The starting design is a 123-residue nanobody directed at MLP-like protein 328 (MLP328) from Arabidopsis thaliana, and the prediction finds no settled way for it to sit on that target. All structures and changes in binding described here are computed, and none has been measured in the lab.

The target sequence is: MATSGTYVTEVPLKGSAEKHYKRWRSENHLFPDAIGHHIQGVTIHDGEWDSHGAIKIWNYTCDGKPEVFKERREIDDENMAVTFRGLEGHVMEQLKVYDVIFQFIQKSPDDIICKITMIWEKQNDDMPEPSNYMKFVKSLAADMDDHVLKA

The starting nanobody is: AVQLQASGGGFVQPGGSLRLSCAASGFTFDEYAMGWFRQAPGKEREFVSAISWSGDTTYYADSVKGRFTISRDNSKNTVYLQMNSLRAEDTATYYCAADEWLDLLTYDQYEYWGQGTQVTVSS

Folding the sequences together gives this model.
Amino acid sequence: MATSGTYVTEVPLKGSAEKHYKRWRSENHLFPDAIGHHIQGVTIHDGEWDSHGAIKIWNYTCDGKPEVFKERREIDDENMAVTFRGLEGHVMEQLKVYDVIFQFIQKSPDDIICKITMIWEKQNDDMPEPSNYMKFVKSLAADMDDHVLKA
Amino acid sequence: AVQLQASGGGFVQPGGSLRLSCAASGFTFDEYAMGWFRQAPGKEREFVSAISWSGDTTYYADSVKGRFTISRDNSKNTVYLQMNSLRAEDTATYYCAADEWLDLLTYDQYEYWGQGTQVTVSS
Repeated sequence: MATSGTYVTEVPLKGSAEKHYKRWRSENHLFPDAIGHHIQGVTIHDGEWDSHGAIKIWNYTCDGKPEVFKERREIDDENMAVTFRGLEGHVMEQLKVYDVIFQFIQKSPDDIICKITMIWEKQNDDMPEPSNYMKFVKSLAADMDDHVLKA
Repeated sequence: AVQLQASGGGFVQPGGSLRLSCAASGFTFDEYAMGWFRQAPGKEREFVSAISWSGDTTYYADSVKGRFTISRDNSKNTVYLQMNSLRAEDTATYYCAADEWLDLLTYDQYEYWGQGTQVTVSS
């Protein structure tokens, strides 16, 4: 029945919300070294690493399958949130809308939450819901955790 | 084995209140979103409310907004539904359900389901 939807989850992380946010907002070039089993490369298509409206291309492995994803990001420093708006890639063959919001919220001095919101719409009724991509982005946030604290 | 045990239902007059509880076991409760659904006889199951694993994000069906409050206590592996200003149309079996994340379009695709508790609102 539903051809569109919104998934929301929260990933517990340690340390500083600002440092985690900075990683996702501005330091995507560090992802391959940190979580290379998930992310093999990130390149700038347009703009700068830290620019609102920048377009970046991601090479990643989801469910054992190499994929490519092109996104335009929106930066919301007041809420420590970055939105990746899907433009092109393997996921866009399944979805005509695929926007993922990562928001970092400080809960206590050493505990934070990464709130992940995925807004999606299927290309057509025959396409599956994007639960595999939701599991994937949860894993990215969880696995990046250990690689932010030491900076 | 996963168990979701809903309780707290009963008979209540219109305008009254009830508090439902759902005790969970057999999975890592503090990693799961929880939802409440209801089904009246001869009707489709419908979404009532949902809460994220941390309790920070909540959602409500339009028909219950302002009257119902969902909450959870992760130390007790329990989710609650406080139902105030009850109406006859709230009469249903109420089910709790669990899934790894919130699905805001009310899909009946939650991973785990309880057997429910009856709420009857009648004068």

Residues are numbered sequentially along each chain, without an antibody numbering scheme. Each trial makes a substitution in the parent, meaning the best design so far, and is judged against it.

Trial 1 makes p.Trp101Gln in CDR3, the nanobody's third binding loop, and scores below the parent. A broad aromatic ring gives way to a smaller, polar amide. Neither version is placed reliably on the target, so no particular contact can explain the drop. Trp101 stays.

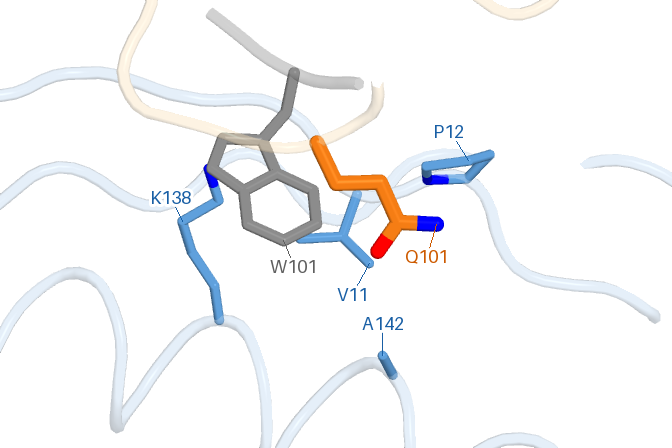
The p.Trp101Gln site, with the old binder laid onto the new pose, shows the old side chain in gray, the new one in orange and target Val11, Pro12, Lys138 and Ala142 in blue. Each close-up shows one of several predicted models, with close polar atoms joined by dashes; only those that persist from model to model count as bonds in the text.

In trial 2, p.Asp103Trp, also in CDR3, gives a poorer predicted binder. The substitution removes a negative charge and adds a large ring, but the pose remains uncertain and offers no contacts to interpret. The parent is kept.

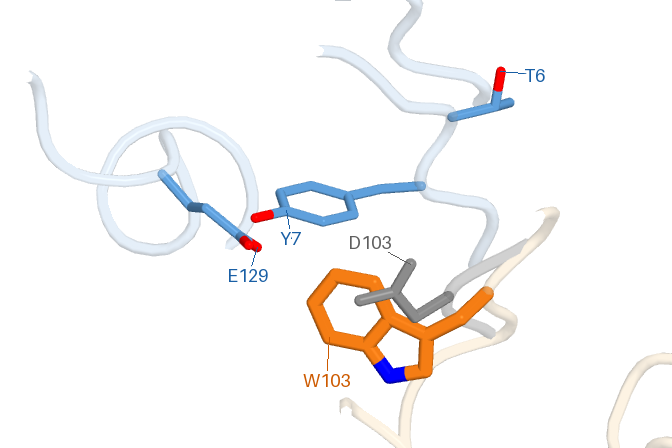
The p.Asp103Trp substitution is shown with target Thr6, Tyr7 and Glu129.

Trial 3 tries p.Asp103Phe, which also comes out behind in the prediction. Phenylalanine is smaller than tryptophan and lacks its ring nitrogen, yet the nanobody still has no dependable placement. Trading the acid for an aromatic side chain appears insufficient, and the starting design remains the parent.

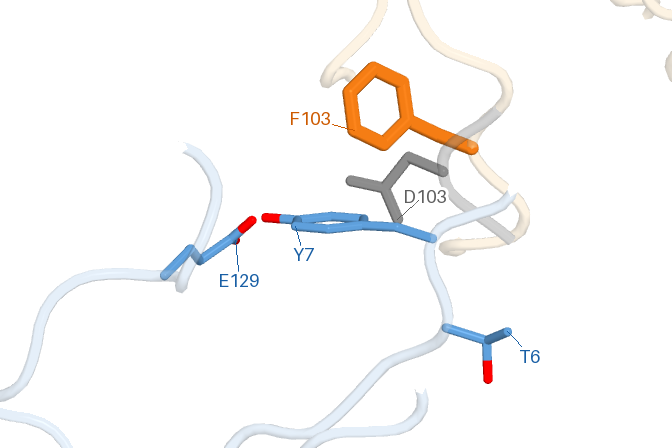
Target Thr6, Tyr7 and Glu129 are drawn around p.Asp103Phe.

Trial 4, p.Asp103Arg, scores far above the parent. The complex now takes on a well-defined pose, in which binder Arg103 lies against Tyr7 on a target strand and forms a salt bridge with Glu129 in a target loop. Arginine suits this pairing because its long side chain can rest on an aromatic ring while its positive tip reaches a carboxylate.

The original aspartate may have been repelled by target Glu129. However, tryptophan and phenylalanine also remove that negative charge and both fare worse, so the gain probably depends on what arginine adds. This variant becomes the parent.

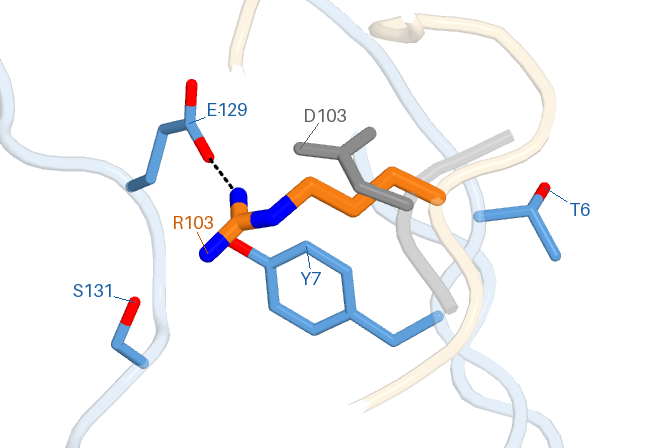
The p.Asp103Arg substitution appears with target Thr6, Tyr7, Glu129 and Ser131.

Trial 5 shortens a CDR3 side chain with p.Leu105Ala and scores about level with the parent. Alanine rests against target Gly5, just as leucine does. Elsewhere, binder Tyr59 gains packing against target Val8 while binder Leu104 loses it, and binder Thr106 meets target Glu129. The extra bulk of leucine at 105 seems to contribute little, but with no clear gain the parent stands.

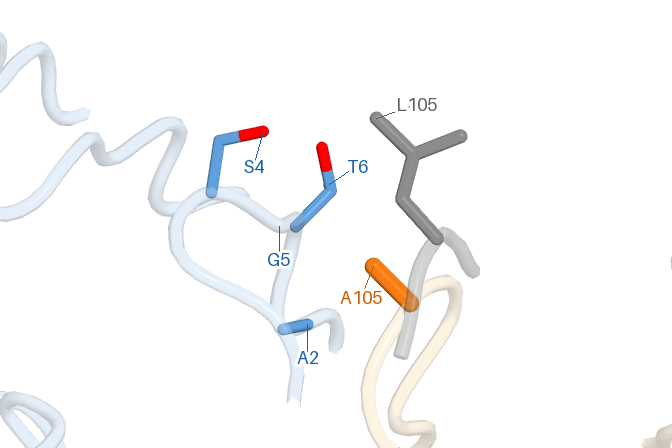
The p.Leu105Ala site is drawn with target Ala2, Ser4, Gly5 and Thr6.

With p.Leu105Asn in trial 6, predicted binding is again essentially unchanged. Asparagine keeps the contact with target Gly5 and hydrogen-bonds to the backbone of target Ser4 and Thr6. The shifts elsewhere seen with alanine recur, and binder Trp53 gains a hydrogen bond to target Glu10. Extra hydrogen bonds need not bring a net benefit, perhaps because polar groups must give up water to form them. Leu105 is retained.

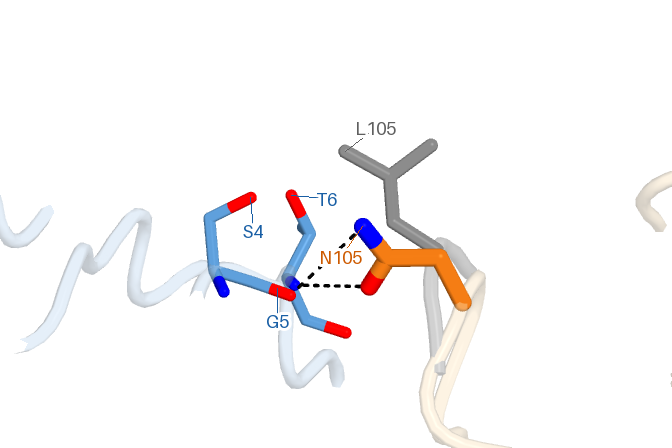
Target Ser4, Gly5 and Thr6 are shown beside p.Leu105Asn.

Trial 7 moves to the second binding loop, CDR2, with p.Tyr59Val, and yields a much better predicted binder. The tyrosine only grazes target Val8 and Lys115, and valine has no consistent contact with the target at all. Meanwhile, binder Trp101 exchanges packing against target Ser131 for a hydrogen bond to it, and binder Leu105 loses its packing against target Gly5.

These small changes do not explain so large a gain. Valine is compact and favors strand conformations, so it might support the nanobody's own structure or let neighboring residues settle, though this is only an inference. The new parent carries p.Tyr59Val/p.Asp103Arg.

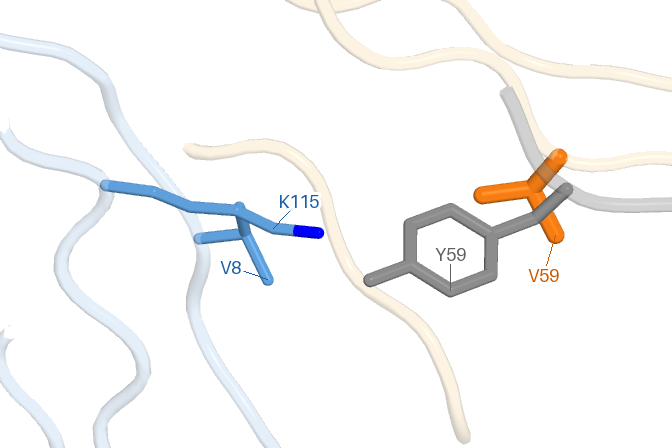
The p.Tyr59Val substitution is shown with target Val8 and Lys115.

Trial 8, p.Thr106Ser in CDR3, roughly ties with this parent. Threonine only brushes target Ser4 and Gly5, whereas serine, which keeps the hydroxyl but lacks the methyl group, hydrogen-bonds to the backbone of target Ser4. The new bond brings no evident advantage, and the substitution is not carried forward.

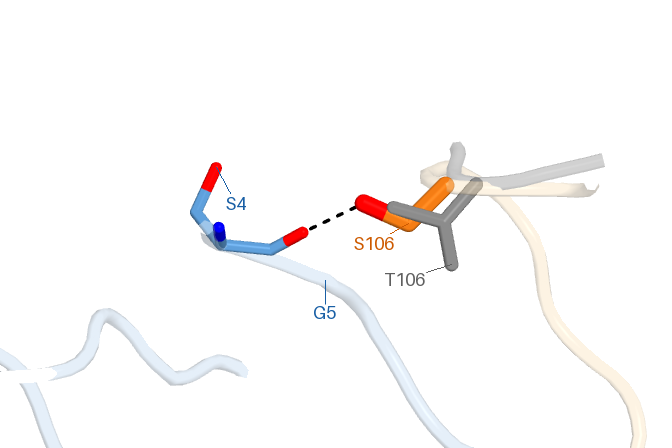
Target Ser4 and Gly5 are drawn next to p.Thr106Ser.

Trial 9 places an amide at the same position, p.Thr106Asn, and the prediction hardly moves. Asparagine also hydrogen-bonds to the backbone of target Ser4, and binder Leu105 regains its contact with target Gly5. Together with the results at 105, this suggests that the part of CDR3 facing the target's amino terminus accepts several side chains about equally. Thr106 stays.

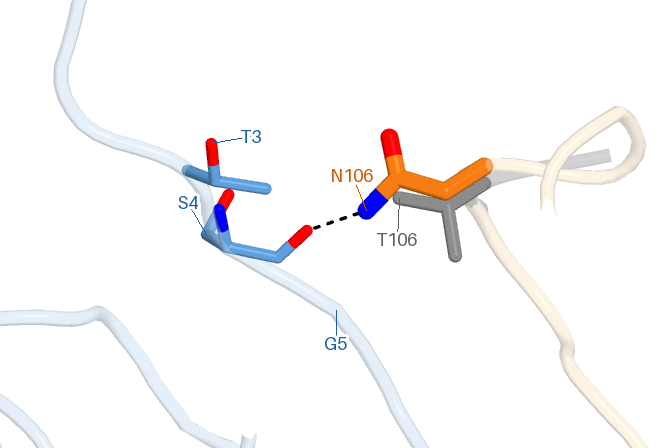
The p.Thr106Asn site appears with target Thr3, Ser4 and Gly5.

In trial 10, the CDR2 substitution p.Trp53Arg comes out far behind in the prediction. The parent's tryptophan hydrogen-bonds to the backbone of target Glu10 and lies against both that residue and target Pro12. Arginine preserves the Glu10 contacts but loses the proline.

The surroundings shift too. Binder Thr57 moves its hydrogen bond from target Glu10 to Lys115, binder Ser54 gains a backbone hydrogen bond to target Glu10, and binder Glu100 loses a salt bridge with target Lys135. Aromatic rings stack well on proline, so losing that fit is a plausible cause of the drop, which a positive charge near the glutamate does not prevent. Trp53 is kept.

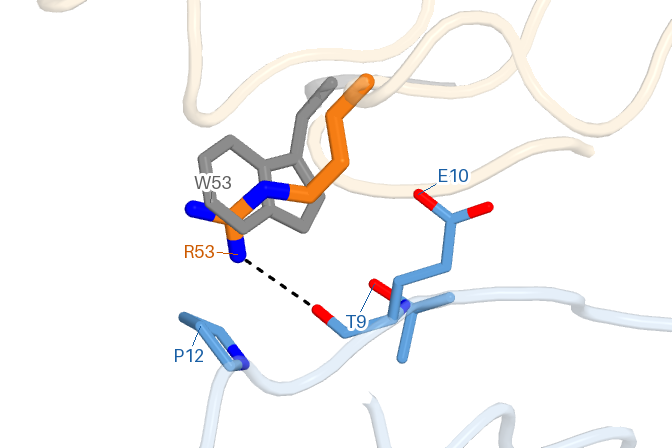
The p.Trp53Arg substitution is drawn with target Thr9, Glu10 and Pro12.

Trial 11, p.Trp101Thr, is a much poorer predicted binder. In the parent, Trp101 spans target Tyr7 and Thr9 on the strand and Met134, Lys135 and Lys138 on a helix, while hydrogen-bonding to target Ser131. Lysines can contribute to such a site because their long carbon chains offer a nonpolar surface to the ring. With threonine, the nanobody can no longer be placed with any certainty. The small side chain presumably cannot bridge strand and helix, which points to Trp101 as an anchor. The parent is unchanged.

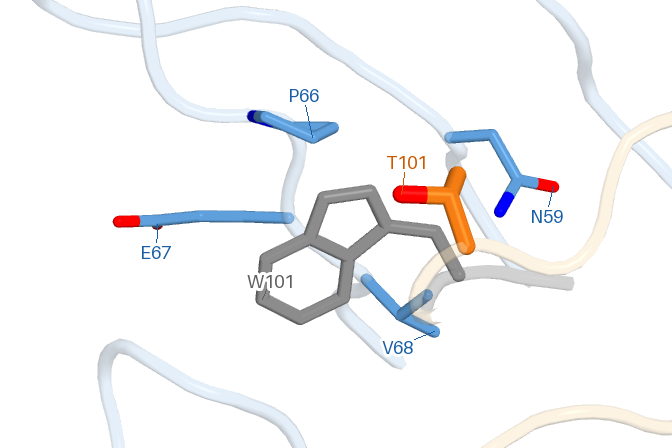
The p.Trp101Thr site, with the old binder laid onto the new pose, is shown with target Asn59, Pro66, Glu67 and Val68.

Trial 12 makes p.Leu102Val in CDR3 and scores on a par with the parent. Both residues touch target Val8 and form a backbone-to-backbone hydrogen bond with it, the kind that joins neighboring strands.

Elsewhere, binder Glu100 loses its salt bridge with target Lys135, and binder Trp101 leaves target Thr9 and trades its hydrogen bond to Ser131 for packing. Binder Thr57 gains a backbone hydrogen bond to target Glu10, and binder Leu105 meets target Gly5. The gains and losses seem to balance, and valine is not adopted.

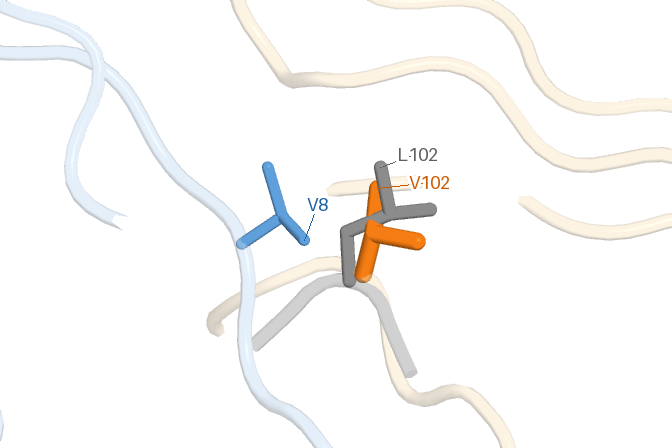
Target Val8 is shown beside p.Leu102Val.

Trial 13, p.Leu102Ile, comes out ahead in the prediction. Isoleucine keeps the same backbone bond and packing with target Val8, and binder Glu100 and Trp101 shift as they do with valine. This time, binder Trp53 gains a further hydrogen bond to target Glu10, and binder Leu105 settles against target Ser4.

Valine and isoleucine both branch next to the backbone and favor strands, so branching alone cannot account for the improvement. Isoleucine may help by combining that shape with the bulk of leucine, although its own contacts do not reveal the reason. This variant becomes the parent.

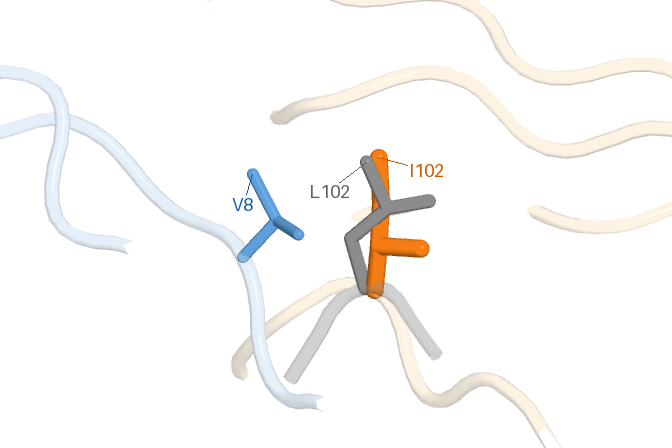
The p.Leu102Ile substitution is drawn with target Val8.

Trial 14 tests p.Trp53Met, which scores far below the parent. Methionine still lies against target Glu10 and Pro12, but its side chain cannot donate the hydrogen bonding that tryptophan provides to Glu10. Binder Ser52 and Ser54 gain contacts with that glutamate, while binder Asp56 brings a like charge close to it and binder Leu105 loses target Ser4.

Arginine at 53 keeps a hydrogen bond without the proline contact, and methionine does the reverse. Both fare far worse, suggesting that this position needs the flat ring and the donor together. The parent is retained.

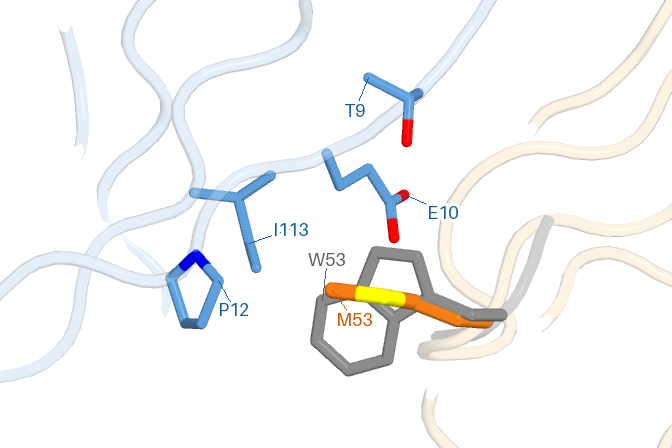
The p.Trp53Met site appears with target Thr9, Glu10, Pro12 and Ile113.

The best design in the series is p.Tyr59Val/p.Leu102Ile/p.Asp103Arg, from trial 13, a far better predicted binder than the start and one with a confidently modelled interface.

Its sequence is: AVQLQASGGGFVQPGGSLRLSCAASGFTFDEYAMGWFRQAPGKEREFVSAISWSGDTTVYADSVKGRFTISRDNSKNTVYLQMNSLRAEDTATYYCAADEWIRLLTYDQYEYWGQGTQVTVSS

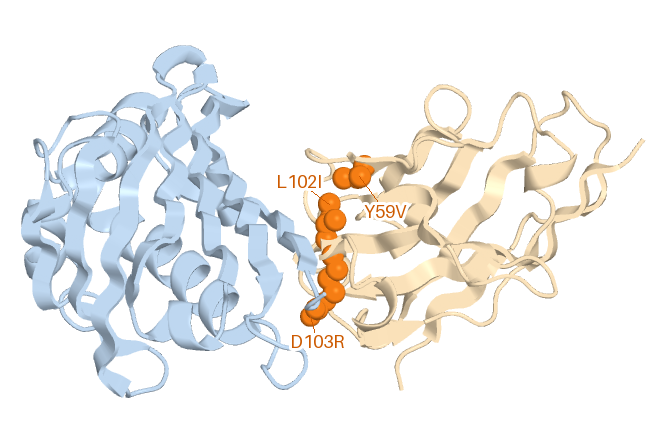
The whole final complex shows the target in pale blue and the binder in pale orange, with the side chains that differ from the start as orange spheres.

The predictions favor a binder that pairs with the target's first strand, backbone to backbone, as binder Ile102 does with target Val8 and binder Leu104 with target Thr6. Within CDR3, they favor tryptophan at 101 to span target Tyr7 and the nearby helix, isoleucine over leucine or valine at 102, and arginine at 103 to reach target Tyr7 and Glu129. In CDR2, they favor tryptophan at 53 against target Glu10 and Pro12, and valine over tyrosine at 59. Binder Ser52, Ser54 and Thr57 also hydrogen-bond to target Glu10, and binder Asp56 forms a salt bridge with target Lys107, though no trial varies these positions.

Binder positions 105 and 106 tolerate the substitutions tried, and added hydrogen bonds there bring no clear predicted benefit. The changes to avoid, as modelled, are smaller or more flexible replacements for the tryptophans at 53 and 101, and an acidic or aromatic side chain at 103.